# Fitting an antibody to a YpoC-like domain

How does an antibody grip a surface where charged and oily side chains sit side by side? This site on a YpoC-like domain-containing protein from Bacillaceae combines helices with a long loop, both rich in acidic residues. Covering the hydrophobic parts risks stripping water from the charges beside them.

Target: MNDQSMTASDLLEEWNGMKAQLEDVFRKREQKNAKLLMEKGIALFNQFLNIANDLDVSIGKVISYDELDVKPVNLKERLEFIISRPHLYHSYRQLSELMIELQKLYVKNELIKKSSSRKS

Starting antibody Fv: VH: EVQLLESGGGLVQPGGSLRLSCAASGFTFDDYIMSWVRQAPGKGLEWVSSIIQTGTRKYYADSVKGRFTISRDNSKNTLYLQMNSLRAEDTAVYYCARLGSLYFTDVNDKPVWGQGTTVTVSS VL: QAVLTQPASLSASPGASASLTCTLRSGIRVRRSDIYWYQQKPGSPPQYLLRYFSDSNKQQGSGVPSRFSGSKDASANAGILLISGLQSEDEADYYCMIRRHFRMVFGGGTKLTVL

Predicted complex (target, then binder):
Amino acid sequence: MNDQSMTASDLLEEWNGMKAQLEDVFRKREQKNAKLLMEKGIALFNQFLNIANDLDVSIGKVISYDELDVKPVNLKERLEFIISRPHLYHSYRQLSELMIELQKLYVKNELIKKSSSRKS
Amino acid sequence: EVQLLESGGGLVQPGGSLRLSCAASGFTFDDYIMSWVRQAPGKGLEWVSSIIQTGTRKYYADSVKGRFTISRDNSKNTLYLQMNSLRAEDTAVYYCARLGSLYFTDVNDKPVWGQGTTVTVSS
Amino acid sequence: QAVLTQPASLSASPGASASLTCTLRSGIRVRRSDIYWYQQKPGSPPQYLLRYFSDSNKQQGSGVPSRFSGSKDASANAGILLISGLQSEDEADYYCMIRRHFRMVFGGGTKLTVL
């Protein structure tokens, strides 16, 4: 079993549970709790970004966006908006979109690696 | 101040069991992935096991799989290592270590290690 | 095959510099790895020295003198701990470590002798 695949699965499970909590706290307009959960969600996204780019770094660390091979379009602008306004529901929706986009890019990249491995 | 204090080491016969504890203070224990690292006399450092913040995922070195169980009690800020079917090669100083967080954003966090507790497995 | 390889020993004179290498196994790129360095003196637990990813992404351990620094040699696929202005108290075992997600992977350690 691929250690990176196990780690990505663990991260996505954590995010899915957090999404349910975020939907609840935003529906109830608990802005302080929403901000706290969003900060954790942003950290999970950054960790998933590191995994997708084969970065063996400490959890929570962010490298330069220009050094990332696998990233959603306009990542810097989108993520910086979310980071500066984590209490907004719009920021949660954008973070959800980034997670979905990154997951699709990750799956595609893993299939490419698997196909190349079979040819060698 | 951040502290990790291991206990529960001792002398045990081959095939025996020990339970190690690591008491944590000075940080939000629930936010961190925790690990056990050991060092046999005159040897290097060897990762033993890790457990994520919620305790739902646990990871083990091949040398200890099936014999050791890592666990945590977040209400007591305590990490555990249950060691069963002990062998002479398990003789080591066992360190508790704070590895990091799945969702923590402080890039200035530094690794934290305990003082270690000695386990001796001898007939 | 070992994931991280360090020379078993290294000797250097007081006042000189020591360059300790940590070579990663083929398939693990040093350019993509956080390299942690630890110092261990006899009878003591390992002490965190520093972490190096790049010149813009690195961290010095608390109280660790600036004469300890990290770098990388990409052509050798290796992390490097540089100790300049060697002092007798720098005589110790030095370990590198990388995180493979939730696992810690250590090198075998280098015994530095200051003569």

Numbering runs sequentially along each chain. Every structure and outcome here is computed, and none is measured.

## 1. Heavy-chain S101V and light-chain H101I

Imagine a variant that differs from the start only by these swaps. How would its predicted affinity compare?

Prediction: Much lower. Light-chain H101 originally rests against target Q4 and T7, while heavy-chain S101 has no steady partner. The variant cannot be placed reliably, so contacts do not reveal which swap hurts.

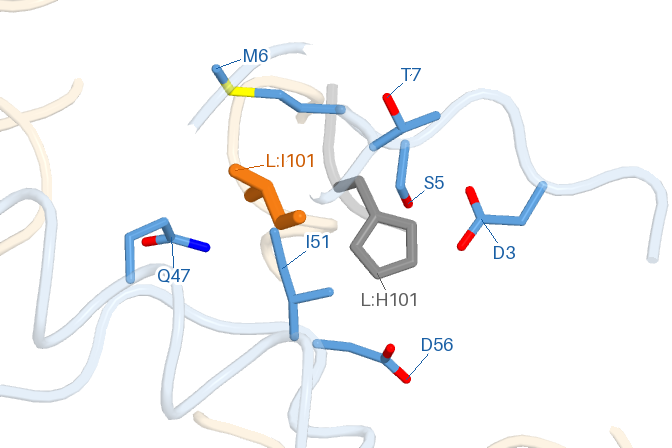
Light-chain H101I near target M6 and T7, with the old side chain gray, the new one orange and target residues blue. These views use one predicted model apiece and draw its polar contacts as dashes; the text follows the consensus of the predictions, so the two can differ.

## 2. Heavy-chain S101D and light-chain R29L

Would these swaps be a step backward?

Prediction: Yes, binding worsens sharply. Neither original residue touches the target consistently, and the variant's placement is uncertain, leaving the loss unexplained. Both variants so far replace heavy-chain S101, which may help shape its loop.

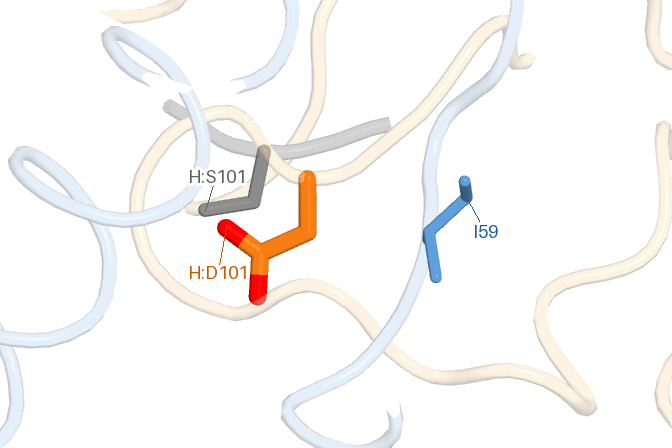
Heavy-chain S101D with target I59.

## 3. Light-chain F53W and N57D

Do these swaps reduce predicted binding?

Prediction: No, they greatly increase it, giving a new running best. In CDR-L2, N57 only grazes target K61 and I63, whereas D57 forms a salt bridge with K61. Light-chain W53 still covers target V57 and I63 but loses L55. The charge pair is a plausible cause, although the swaps come together and the antibody also shifts, bringing heavy-chain I33 against target I59.

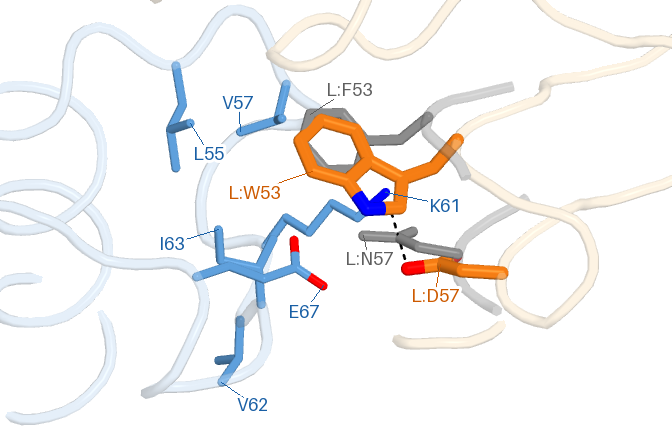
Light-chain F53W and N57D with target V57, K61 and I63.

## 4. Light-chain R32W and R103Y

With only these swaps, how would predicted affinity compare with the running best?

Prediction: Far lower. Light-chain R32 pairs with target D69 and hydrogen-bonds to the backbone of D56 and E67; tryptophan offers only packing. Light-chain R103 pairs with target D3, whereas tyrosine finds no lasting partner. Aromatic bulk seems a poor substitute for positive charge here.

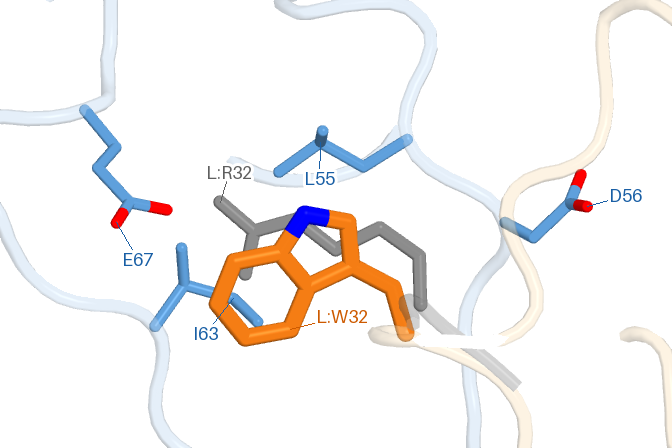
Light-chain R32W with target L55, I63 and E67, the old binder overlaid on the new pose.

## 5. Light-chain D34E and R100Y

Would this pair set the binder back?

Prediction: Yes, binding worsens greatly. Light-chain D34 hydrogen-bonds to the target backbone at D56 and S58, touches V57 and pairs with K61. The longer glutamate keeps only the salt bridge. Light-chain R100Y gives up a salt bridge to target D56, and the antibody shifts. Either loss could matter.

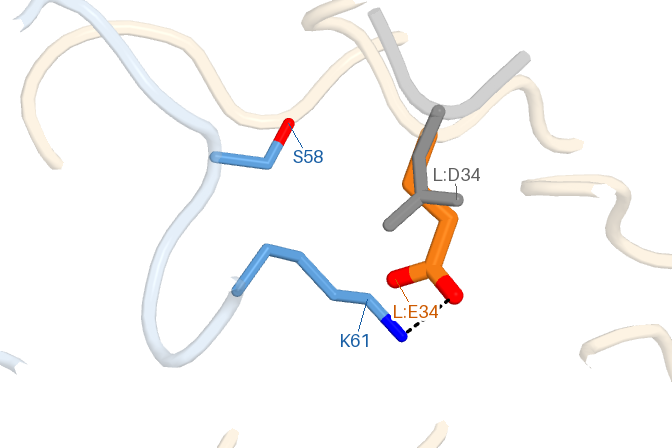
Light-chain D34E with target S58 and K61, the old binder overlaid on the new pose.

## 6. Heavy-chain T105F and light-chain R32K

Does this pair weaken predicted binding?

Prediction: No, it strengthens it, and both swaps carry forward. Heavy-chain F105 trades threonine's hydrogen bond to the target G60 backbone for broader contact with S58, G60 and K61. Light-chain K32 preserves the target D69 salt bridge and D56 backbone bond, and reaches the backbone of N53 instead of E67. Added packing with charge retained may explain the gain.

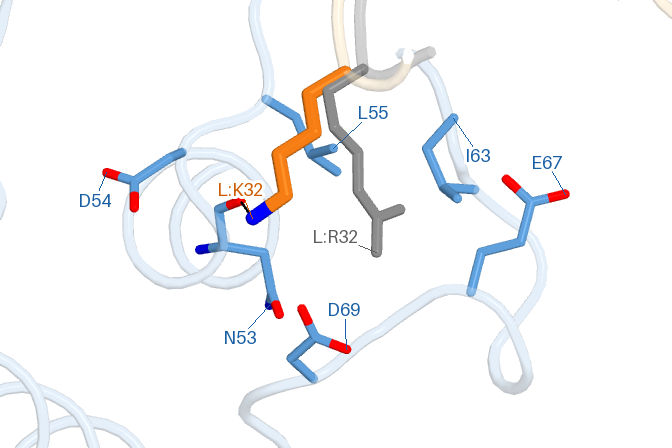
Light-chain R32K with target N53, D54, L55 and D69.

## 7. Heavy-chain I33V and T56S

Imagine trimming these side chains. How would predicted affinity compare?

Prediction: Roughly unchanged, so the running best stays. Valine still meets target I59, and serine still hydrogen-bonds to target E14. Each swap removes a carbon but apparently keeps the chemistry that matters.

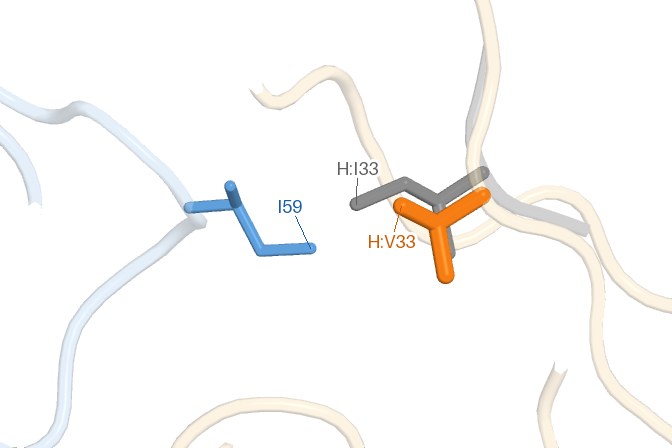
Heavy-chain I33V with target I59.

## 8. Heavy-chain G100R and light-chain D34G

Would these swaps be a step backward?

Prediction: Yes, a large one. Light-chain G34 keeps a backbone bond to target D56 but loses V57, S58 and K61. Heavy-chain G100 only brushes target I59; arginine reaches Q47 and V57 as the antibody shifts. These new contacts seem unable to offset the losses.

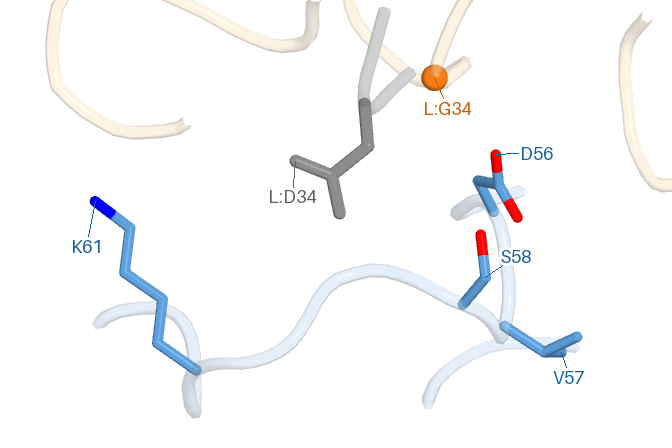
Light-chain D34G with target D56, V57, S58 and K61.

## 9. Light-chain W53F and R99I

Do these swaps reduce predicted binding?

Prediction: No, they increase it, and this variant becomes the running best. Light-chain R99 skims the target loop from D56 to I59, whereas isoleucine settles against I59. Light-chain F53 covers target V57 and I63 as tryptophan does. The hydrophobic match at I59 is a likely contributor, though it is not tested alone.

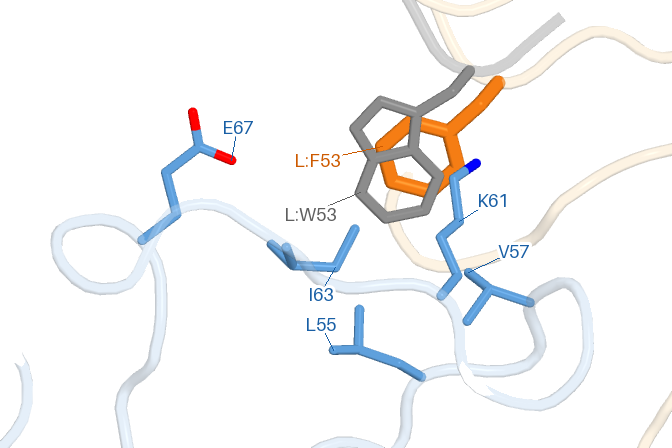
Light-chain W53F with target V57 and I63.

## 10. Heavy-chain R57E and L102N

Picture the running best with just these swaps. Where would its predicted affinity stand?

Prediction: Much lower. Heavy-chain R57 forms salt bridges with target D10 and E13, and heavy-chain L102 lies against target L44 and Q47. No dependable complex emerges for the variant, but glutamate would plausibly repel those acids, and asparagine is a poor partner for leucine.

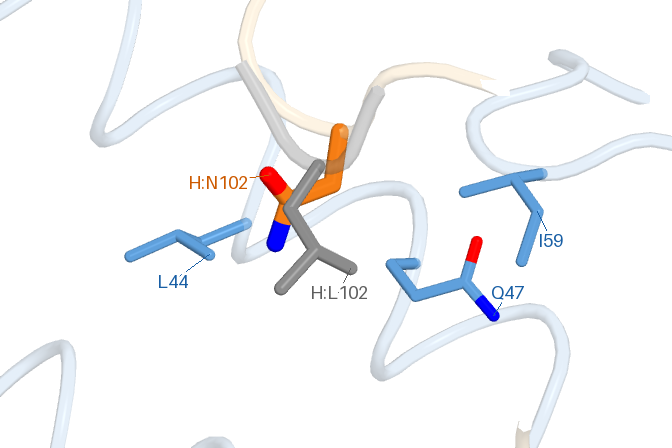
Heavy-chain L102N with target L44 and Q47, the variant overlaid on the earlier pose.

## 11. Heavy-chain L102E and light-chain D34H

Would this pair cost the binder ground?

Prediction: Yes, binding worsens severely. The variant's placement is unreliable, so its contacts are unknown. Glutamate may put a charge beside hydrophobic target L44, while histidine lacks the negative charge that pairs with target K61.

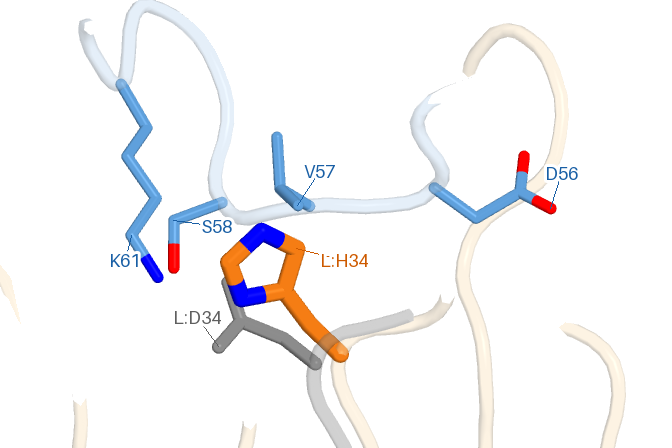
Light-chain D34H with target S58 and K61, the variant overlaid on the earlier pose.

## 12. Light-chain F53Y and H101R

Do these swaps weaken predicted binding?

Prediction: No, binding holds, and the running best is unchanged. Tyrosine stays against target V57 and I63 and adds a hydrogen bond to E67. Arginine exchanges histidine's contacts with target D3, Q4 and T7 for packing and a backbone bond at M6. The swaps may each be neutral or may cancel.

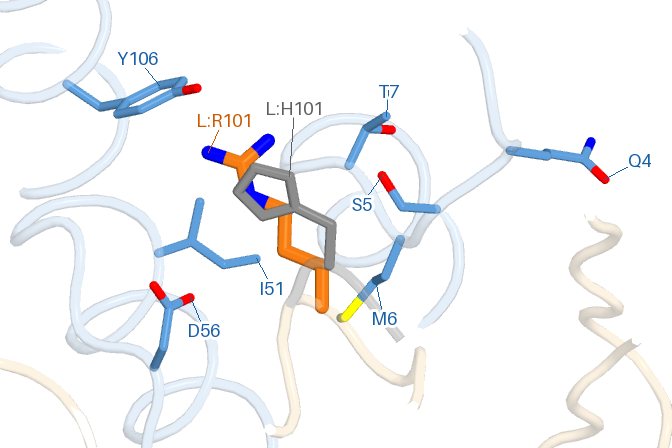
Light-chain H101R with target Q4, M6 and T7.

## 13. Heavy-chain G100R and light-chain S33T

Suppose only these residues change. How would predicted affinity compare?

Prediction: Far lower. Arginine hydrogen-bonds to the target V57 backbone, and threonine firms up serine's faint contact with target D56. Elsewhere, however, heavy-chain I33, I52 and Y59 lose contact with target I59, E14 and T7, respectively. Both G100R variants lose that I59 contact, suggesting that arginine crowds the interface.

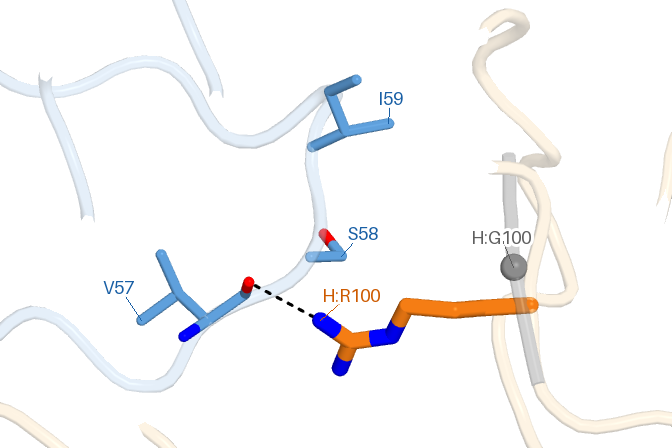
Heavy-chain G100R with target V57, S58 and I59.

## 14. Light-chain I28H and D34R

Would these swaps be a step backward?

Prediction: Yes, binding drops steeply. Light-chain position 28 scarcely reaches target D56 with either residue. Light-chain R34 keeps hydrogen bonds to target D56 and S58 but cannot pair with positive K61, and some heavy-chain contacts with target E13 and E14 disappear. The charge reversal is the likelier cause.

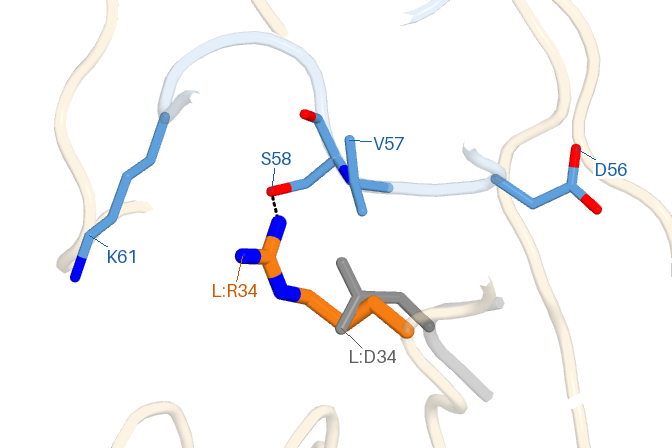
Light-chain D34R with target D56, S58 and K61.

## 15. Light-chain S33Y and F53V

Does this pair reduce predicted binding?

Prediction: Yes, greatly. With no trustworthy placement for the variant, explanations are tentative. Valine may be too short to cover target V57 and I63 as phenylalanine does, and tyrosine may not fit where serine grazes target D56.

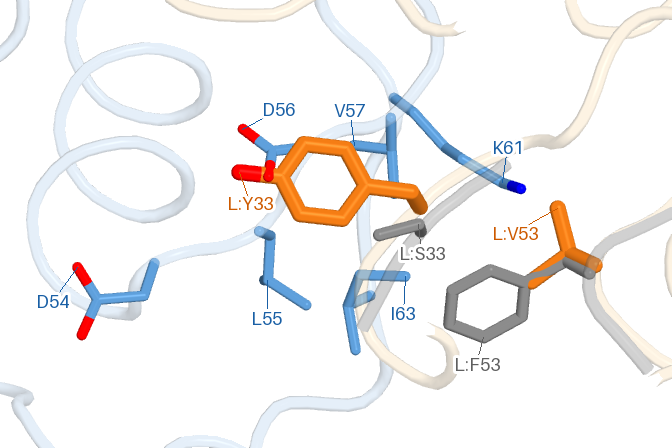
Light-chain F53V and S33Y with target D56, V57 and I63, the variant overlaid on the earlier pose.

## What the predictions favor

Variant 9 is the overall best, with predicted binding far better than the start. It carries heavy-chain T105F and light-chain R32K, N57D and R99I.

Its sequence: VH: EVQLLESGGGLVQPGGSLRLSCAASGFTFDDYIMSWVRQAPGKGLEWVSSIIQTGTRKYYADSVKGRFTISRDNSKNTLYLQMNSLRAEDTAVYYCARLGSLYFFDVNDKPVWGQGTTVTVSS VL: QAVLTQPASLSASPGASASLTCTLRSGIRVRKSDIYWYQQKPGSPPQYLLRYFSDSDKQQGSGVPSRFSGSKDASANAGILLISGLQSEDEADYYCMIIRHFRMVFGGGTKLTVL

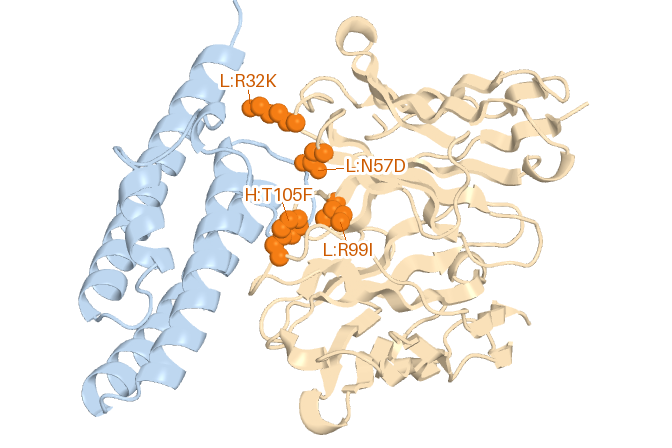
The whole final complex, with the target pale blue, the binder pale orange and side chains that differ from the start as orange spheres.

Because swaps come in pairs, preferences at single positions are inferences. The predictions favor matching charges locally. Positive heavy-chain R57 faces target D10 and E13, and light-chain K32, R100 and R103 face target D69, D56 and D3, respectively. Target K61 calls for acids at light-chain 34 and 57, with short aspartate at 34 also fitting against the target loop.

Between these charges, the predictions favor hydrophobic cover: aliphatic residues at heavy-chain 33 and light-chain 99 for target I59, leucine at heavy-chain 102 for target L44, and aromatic rings at light-chain 53 and heavy-chain 105 along the loop. A small hydroxyl-bearing residue at heavy-chain 56 suits target E14.

They disfavor replacing light-chain D34, exchanging salt bridges for aromatic bulk, putting polar residues at heavy-chain 102, and enlarging heavy-chain G100 or S101, even though those small residues make little contact themselves.